The target is a TfoX C-terminal domain-containing protein from Gammaproteobacteria, possibly a single domain of it, and the starting design is a nanobody (VHH) of 114 residues.

Target sequence: MHPSQSELLQLKNLGLASVNILHSVGIRSRDDLHRVGPVEAFISIRSRGINASRVLLYALQGALLDVHWNDLDPDLKARLASEADRQLSASRAR

Starting design: QVQLVESGGGLVQVGGSLRLSCVVSGSISIINYIGWYRQAPGKRREMVADILGINSTNYAGSVKGRFTISRDNAKKTSYLQMNNVKPEDTGVYYCRLPYKGSYWGQGTQVTVSS

Here is the predicted structure of the unmutated complex.
């Protein structure tokens, strides 16, 4: 499926660039994103050498919640960030 | 609208066990975070446990090893299994969903008697 035809484009926070990146790690639907999880998707993207910022992490969570990434609850942002840091540290220690 | 309803509270003896449930209902299709908090009389509400995504859990130090958070996505329900309870576990337990701000349940009272 071409990224411009992806159902992911219908989700809040996600544009063509984000969708193309998500397709490169095997995420093609909202259900895929939910199954994999936004932190796990973010880590997979980073492990491919893509220098994605935490804005993408928040965008992925917001896409699942239908909330603009900048309007996510601050405690949830902090929890997402700390879990991402934990998973990144674990993968680099290997 | 989103509603959270806690249940399962009650009187439990020191060393005993209790399982709390939090059912989420309303116009939310995906639940990727659920937190459990508690409030003892005269104290501020404090985090007890949360679950992020499928298997990322976090616990307050005071309950680690005794409490287990879990969820059943099909039932839109989170569980807090409380084992080996202590008097300091007494309080009102709330679940929280930080969706467009925060949704809280009404709370369920847990009272640990000696």
């Amino acid at each position: 499926m071409h990224p411009s035809q992806s159902e992911l484009l219908q989700l809040k926070n996600l544009g063509l660039a984000s969708v193309n990146i998500l397709h490169s790690v095997g995420i093609r639907s909202r259900d895929d994103l939910h199954r994999v999880g936004p932190v796990e998707a973010f880590i997979s993207i980073r492990s491919r050498g893509i220098n994605a910022s935490r804005v993408l992490l928040y965008a992925l969570q917001g896409a699942l919640l239908d909330v603009h990434w900048n309007d996510l609850d601050p405690d949830l942002k902090a929890r997402l960030a700390s879990e991402a840091d934990r998973q990144l540290s674990a993968s680099r220690a290997r | 609208q989103v509603q959270l309803v806690e249940s399962g509270g009650g009187l439990v003896q020191v060393g005993g066990s209790l399982r709390l449930s939090c059912v989420v209902s309303g116009s939310i299709s995906i639940i990727n975070y659920i937190g459990w908090y508690r409030q003892a009389p005269g104290k501020r509400r404090e985090m007890v446990a949360d679950i992020l995504g499928i298997n990322s859990t976090n616990y307050a130090g005071s309950v680690k090893g005794r409490f287990t958070i879990s969820r059943d996505n099909a039932k839109k329900t989170s569980y807090l299994q409380m084992n080996n309870v202590k008097p300091e576990d007494t309080g009102v337990y709330y679940c929280r969903l930080p969706y467009k701000g925060s949704y809280w349940g009404q709370g369920t009272q847990v009272t640990v008697s000696s």

Residues are numbered sequentially along each chain, not by an antibody numbering scheme. All structures and binding effects described here are inferred by computation, not observed in experiments.

The nanobody meets a largely helical surface with all three of its binding loops. In CDR1, S29 hydrogen-bonds to target R30, I30 rests against target R30 and H34, N32 hydrogen-bonds to target Q61, and Y33 touches target L76. In CDR2, D50 forms a salt bridge with target R79, L52 lies against target R79, L80 and E83, and S56 hydrogen-bonds to target R79 and E83. In CDR3, R96 forms salt bridges with target D73 and D75, P98 sits against target D73 and L76, Y99 covers target L65 and V67, and S102 hydrogen-bonds to target D73.

Every mutation is made in the nanobody. Each design is built on the baseline, the best design so far, and compared with it.

The first design combines L52F and S56K in CDR2, and the predicted effect is strongly negative. The model can no longer place the nanobody reliably. Phenylalanine adds bulk where leucine fitted against target R79, L80 and E83, while lysine replaces a small hydrogen-bonding group with a positive charge near R79. Either could be responsible, and neither is kept.

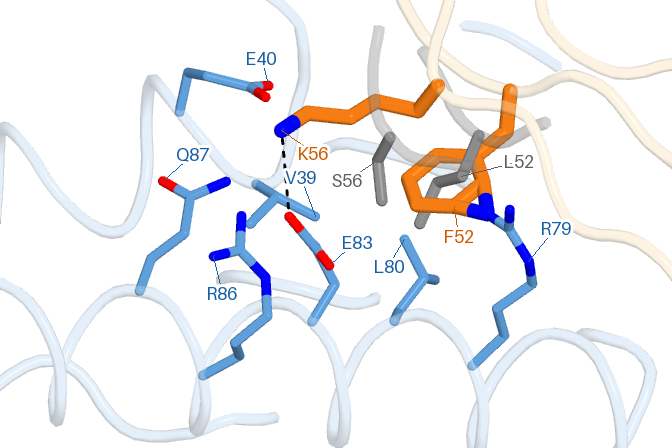
L52F and S56K near target R79, L80 and E83, with old side chains in gray, new ones in orange and target residues in blue. The close-ups each come from a single predicted structure, whose polar contacts are dashed; a bond that most other predictions lack is treated as absent in the text.

Y99L, in CDR3, is inferior by the score. The tyrosine touches both L65 and V67 of the target, whereas leucine reaches only L65. A new contact between nanobody K100 and target D71 evidently does not compensate. The reduced coverage may matter in this setting, and the baseline stands.

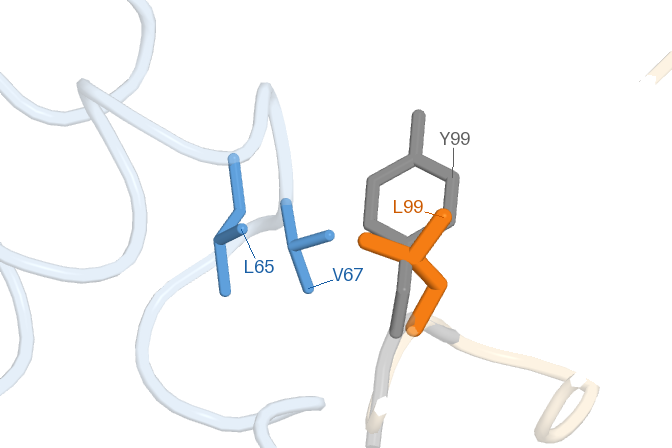
Y99L beside target L65 and V67.

With L52D, the nanobody is predicted to bind much more weakly, and no dependable binding arrangement emerges. Leucine offers a nonpolar surface to target L80 and to the side chains of R79 and E83. Aspartate might seem a partner for the arginine, but it probably sacrifices that packing while bringing a negative charge close to E83.

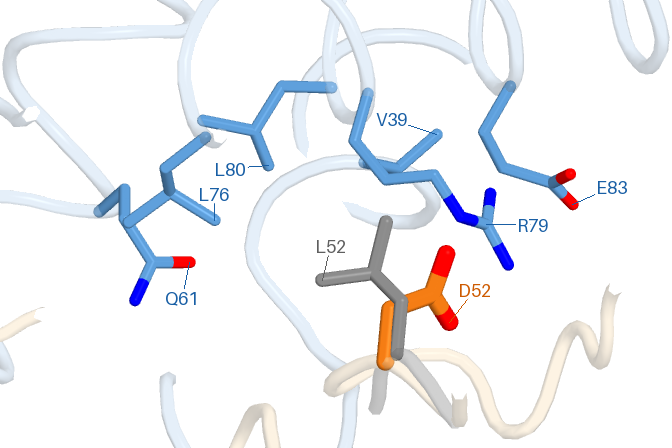
L52D overlaid on the baseline's pose, near target R79, L80 and E83.

Pairing L52Y with N58R in CDR2 has a negative predicted effect. Tyrosine keeps the leucine's contacts, reaches target V39 and hydrogen-bonds to target Q61. However, where N58 only grazed target R79, the new arginine presses against it, putting like charges together. Nanobody S29 also loses its hydrogen bond to target R30, and S56 its packing against target E83. Repulsion is a plausible cause, though the two mutations cannot be judged separately, and both are dropped.

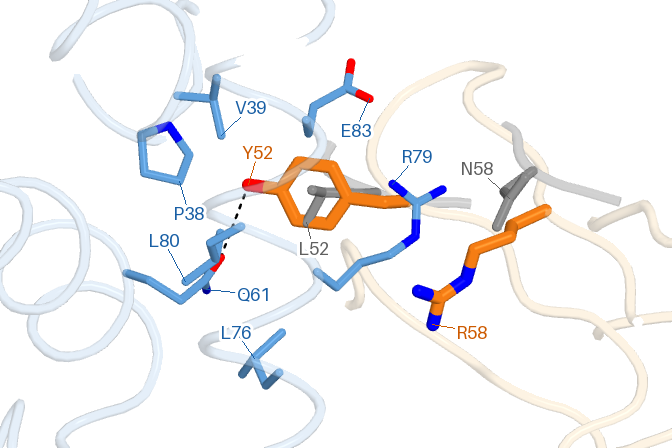
L52Y and N58R among target V39, Q61, R79, L80 and E83.

L52P is far inferior by the score and leaves the nanobody's position uncertain. Proline is nonpolar, but it has less reach than leucine and restricts the backbone. It may fail to meet target R79, L80 and E83, or it may distort CDR2.

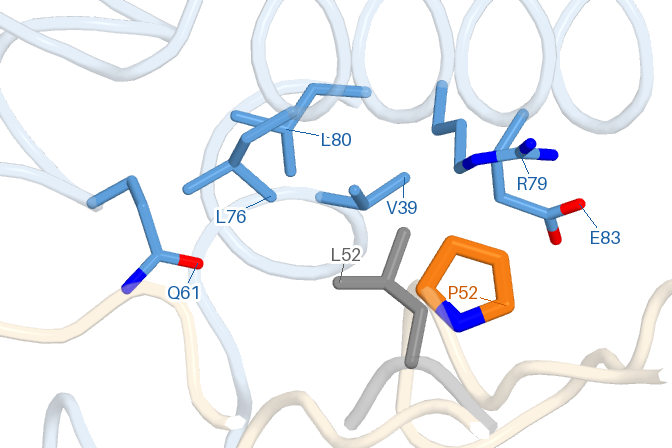
L52P near target R79, L80 and E83.

For R96H, at the base of CDR3, the predicted effect is strongly negative. The baseline's arginine pairs with target D73 and D75, whereas the histidine design yields no trustworthy complex. Histidine is shorter and mostly uncharged at neutral pH, so it is unlikely to sustain those salt bridges.

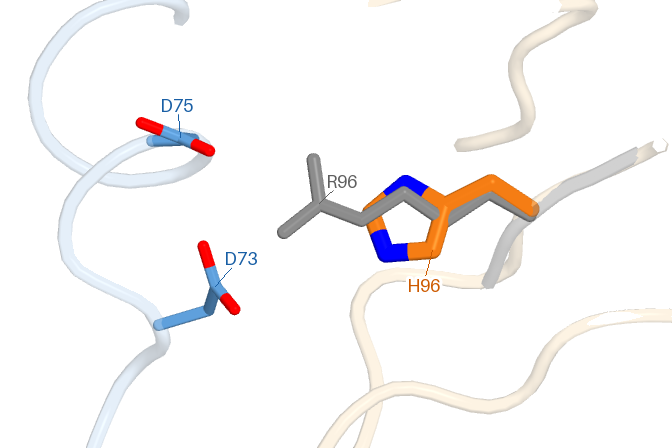
R96H overlaid on the baseline's pose, beside target D73 and D75.

The CDR3 mutation P98R gives a design predicted to bind far more weakly, with no well-defined placement. Proline sits against target D73 and L76. Although the aspartate could attract an arginine, a long charged side chain probably suits the neighboring leucine poorly, and it would add positive charge close to nanobody R96.

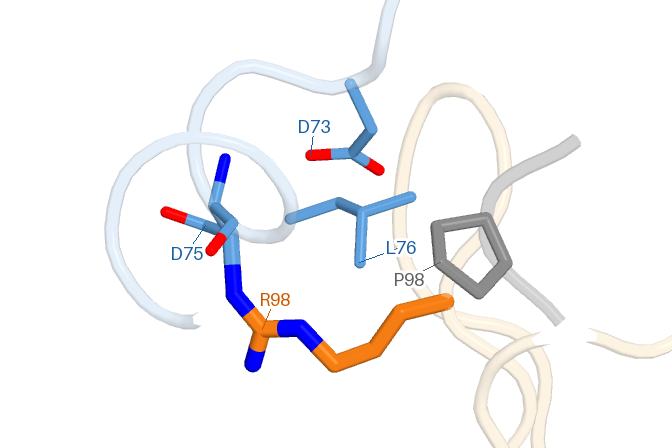
P98R near target D73, D75 and L76.

I31L, in CDR1, leaves the score essentially unchanged. Both isoleucine and leucine make only glancing contact with target H34, so exchanging these similar side chains alters little at the interface. The baseline retains I31.

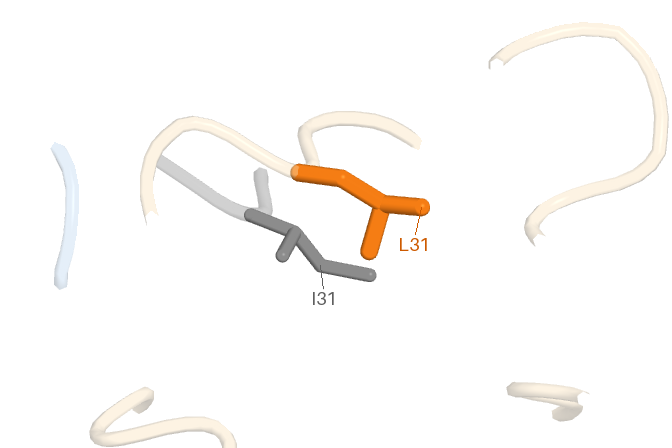
I31L, with no target residue close enough to be drawn.

The predicted effect of T57R in CDR2 is about neutral. Like the threonine, the arginine merely brushes target R79, and its charge presumably stays far enough away to avoid much repulsion. The mutation is not carried forward.

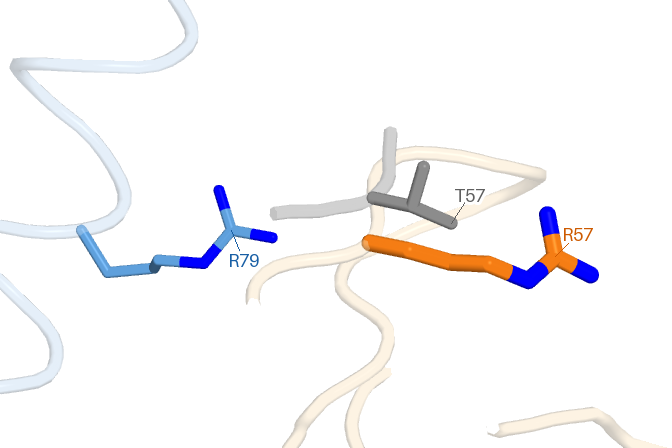
T57R and target R79.

D50Y, also in CDR2, is greatly inferior by the score. The aspartate lies against target R79 and forms a salt bridge with it, and with tyrosine the model settles on no reliable arrangement. Losing the charge pair is a likely cause, although the large ring may also be hard to accommodate.

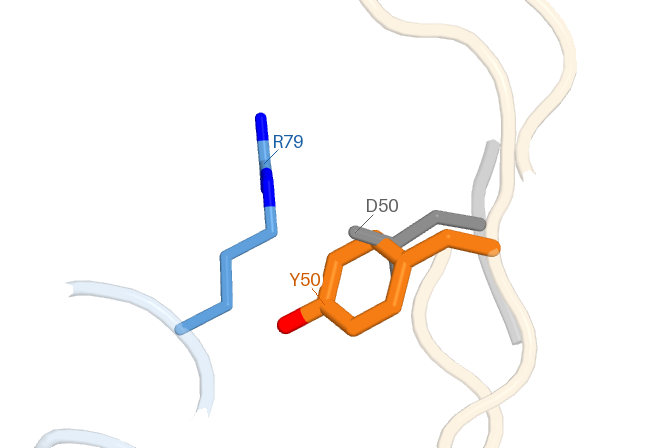
D50Y facing target R79.

P98L is predicted to bind much more tightly. Leucine preserves the proline's contacts with target D73 and L76 and extends to D75. Nearby, the backbone of nanobody Y99 now hydrogen-bonds to the backbone of target D73, and S102 gains a backbone hydrogen bond with the same residue. CDR1 shifts too: S29 and I30 lose their contacts with target R30 and H34, while I30 gains target L65.

Leucine probably fills the space better while freeing the loop from proline's constraint. Since arginine also removes the proline yet fares badly, the nonpolar side chain appears to matter. This design becomes the baseline.

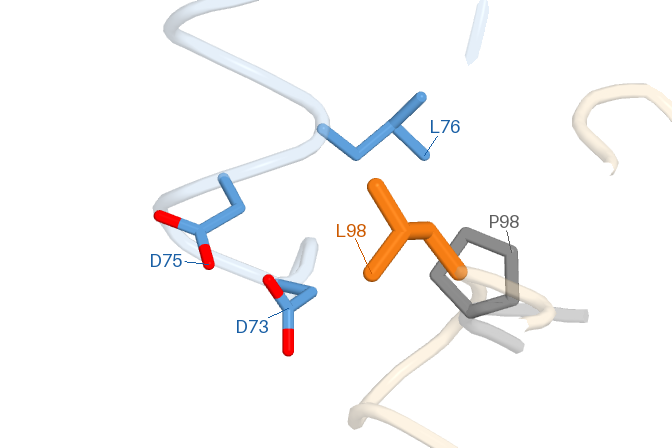
P98L against target D73, D75 and L76.

Combining I30T in CDR1 with R96Y in CDR3 has a strongly negative predicted effect, and the placement becomes unreliable. In the new baseline, I30 lies against target L64 and L65, and R96 forms a salt bridge with target D75. Threonine offers less nonpolar surface and tyrosine offers no positive charge. The earlier histidine result makes position 96 a suspect, but the individual effects are unresolved.

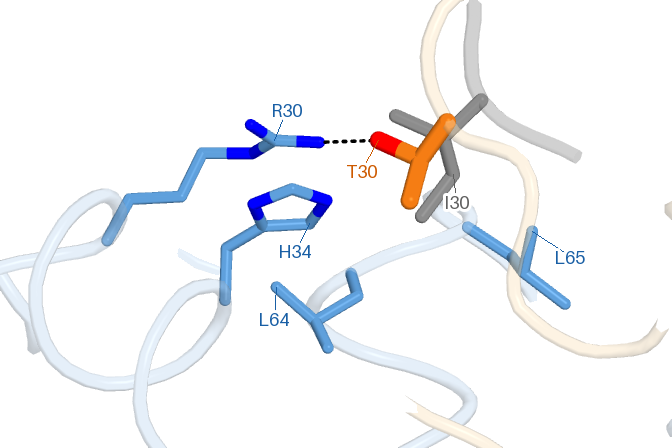
I30T near target R30, H34, L64 and L65.

R96L on its own is predicted to bind far more weakly. Arginine touches target D75 and pairs with its charge, while leucine makes no consistent contact with the target. Nanobody S102 gains a hydrogen bond to target D73, but L98 loses its contact there, and both D50 and S56 loosen their hold on target R79. Together with the histidine and tyrosine designs, this suggests that a long, positive side chain at position 96 helps seat the whole interface.

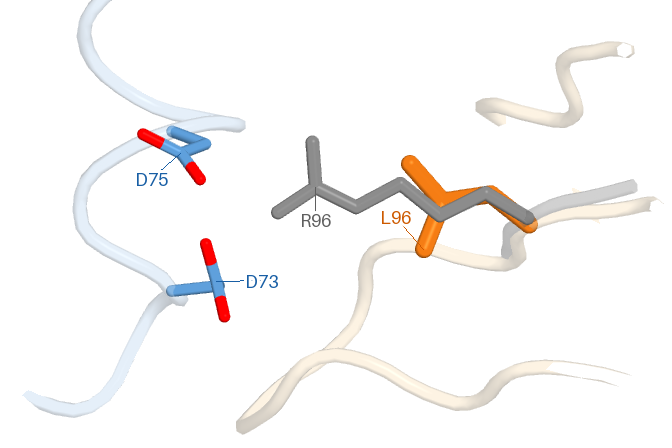
R96L beside target D73 and D75.

The design carrying I54S in CDR2 and Y99G in CDR3 is superior by the score. Isoleucine only skims target H34 and R35, whereas serine hydrogen-bonds to target E40. Glycine gives up the tyrosine's contacts with target L65 and V67 but keeps the backbone hydrogen bond to D73. Elsewhere in the nanobody, N32 trades its hydrogen bond to target Q61 for contact with L65, Y33 gains contact with target L76, and S56 trades its backbone hydrogen bond to target R79 for a bond to E40. Nanobody L52 slips away from target L80.

The gain could come from the new polar contacts, from a more flexible CDR3, or from both. Despite the Y99L result, a ring at position 99 is dispensable in this context. Both mutations enter the baseline.

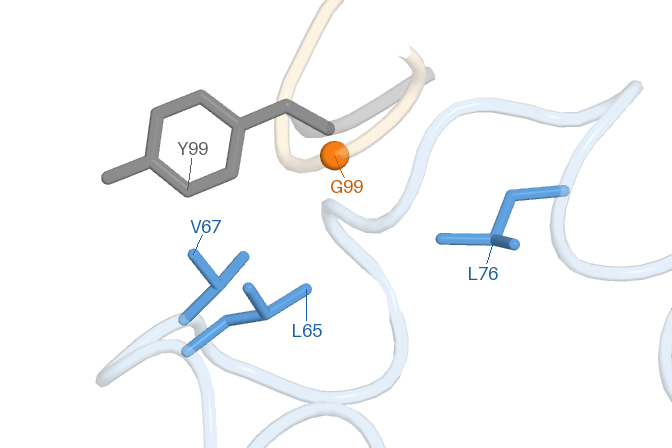
Y99G near target L65, V67 and L76.

For N32L in CDR1, the predicted effect is positive. The asparagine now lies against target Q61 and L65 without its original hydrogen bond. Leucine keeps both contacts and adds target L64. A nonpolar side chain probably matches this pair of leucines better than an amide does, and the mutation joins the baseline.

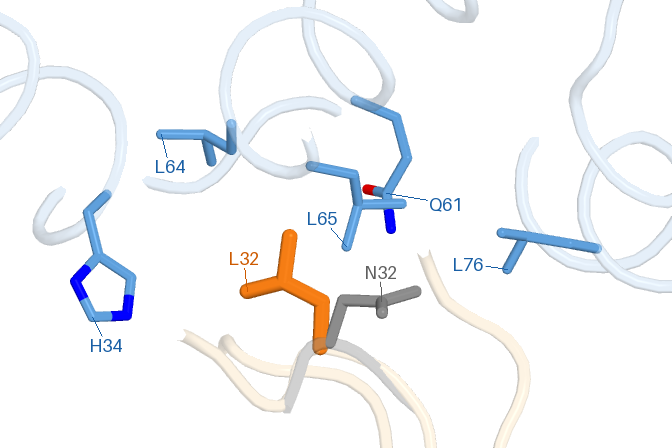
N32L among target Q61, L64 and L65.

L52E is much inferior by the score, with no dependable model of the complex. The baseline's leucine lies against target R79 and E83. Glutamate has more reach than the aspartate tried earlier but carries the same charge, so it likely meets the same difficulty beside E83.

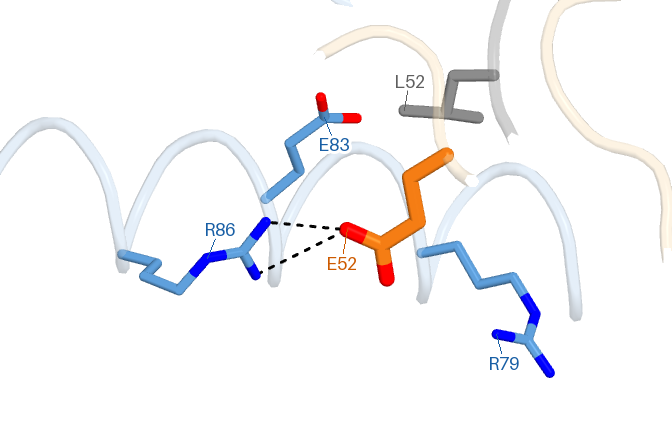
L52E near target R79, E83 and R86.

T57L is predicted to bind far more weakly. Both side chains scarcely reach target R79, so the local contacts do not explain the result, especially as arginine was tolerated in an earlier baseline. The changes appear elsewhere: nanobody I30 loses target H34, and L32 leaves target L64 and L65 for L76. Nanobody L52 regains target L80, and S56 regains its backbone hydrogen bond to target R79. An indirect shift of the interface may be the cause, and T57 stays.

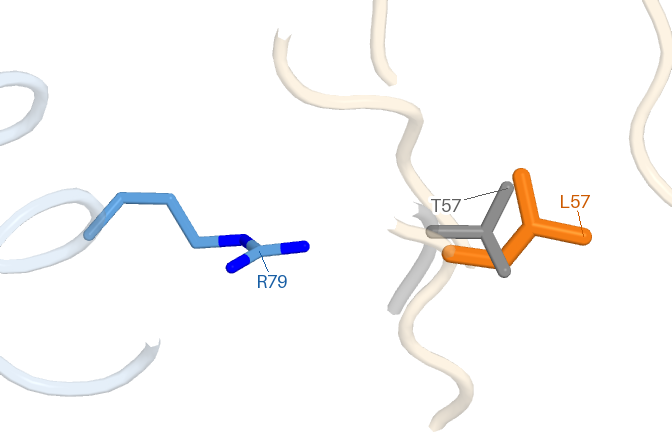
T57L and target R79.

S56F, in CDR2, has a negative predicted effect. Serine touches target E83 and hydrogen-bonds to it. Phenylalanine spreads across target V39, E40, E83 and Q87 and makes a backbone hydrogen bond to R79, but loses the bond to E83. Nanobody L52 gains target L80, while L32 loses target Q61. Covering acidic groups with a ring that cannot replace the serine's hydroxyl probably costs more than the extra contact returns.

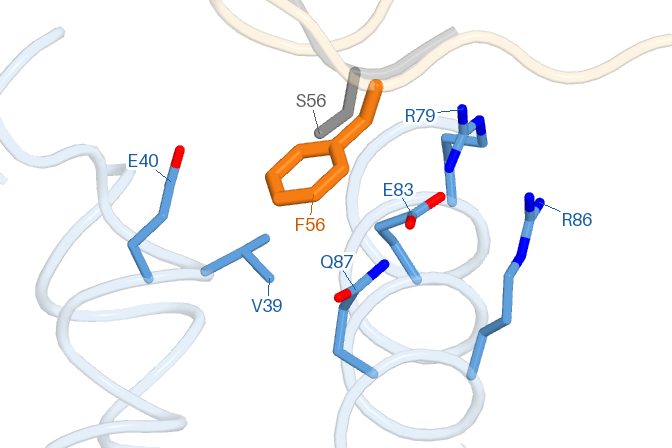
S56F among target V39, E40, R79, E83 and Q87.

The best design overall therefore carries N32L, I54S, Y99G and P98L. It is far superior to the starting design by the score, and its interface is modelled with confidence.

Final design: QVQLVESGGGLVQVGGSLRLSCVVSGSISIILYIGWYRQAPGKRREMVADILGSNSTNYAGSVKGRFTISRDNAKKTSYLQMNNVKPEDTGVYYCRLLGKGSYWGQGTQVTVSS

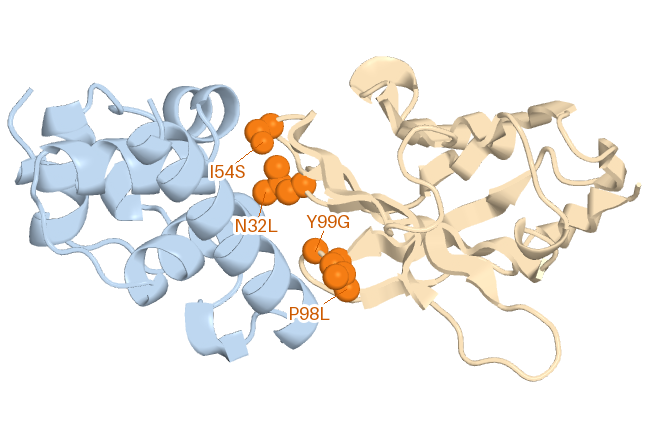
The whole final complex, with the target in pale blue, the nanobody in pale orange and the side chains that differ from the start as orange spheres.

For this target, the predictions favor complementary charges at two sites: nanobody D50 against target R79, and nanobody R96 against target D73 and D75. In the final model, nanobody K100 also pairs with target D66, though no mutation tests that contact.

Between these sites and beside them, the predictions favor medium-sized aliphatic side chains. Nanobody L98 covers target D73, D75 and L76, L52 lies against target R79 and E83, and L32 meets target Q61, L64 and L65, supported by I30 on target H34 and L64 and by Y33 on target L76 and R79. Small hydroxyl side chains suit the target's glutamates, with nanobody S54 bonding to E40 and S56 to E83, although the support for S54 comes only in combination with G99.

The predictions disfavor removing the charge at nanobody position 50 or 96, placing an acid or proline at 52, and using arginine at 98, phenylalanine at 56, or leucine at 57 or 99. They also suggest caution with positive charges pressed against target R79. A larger contact area is not sufficient by itself: the favored side chains match the chemistry of the surface they cover and leave the main salt bridges in place.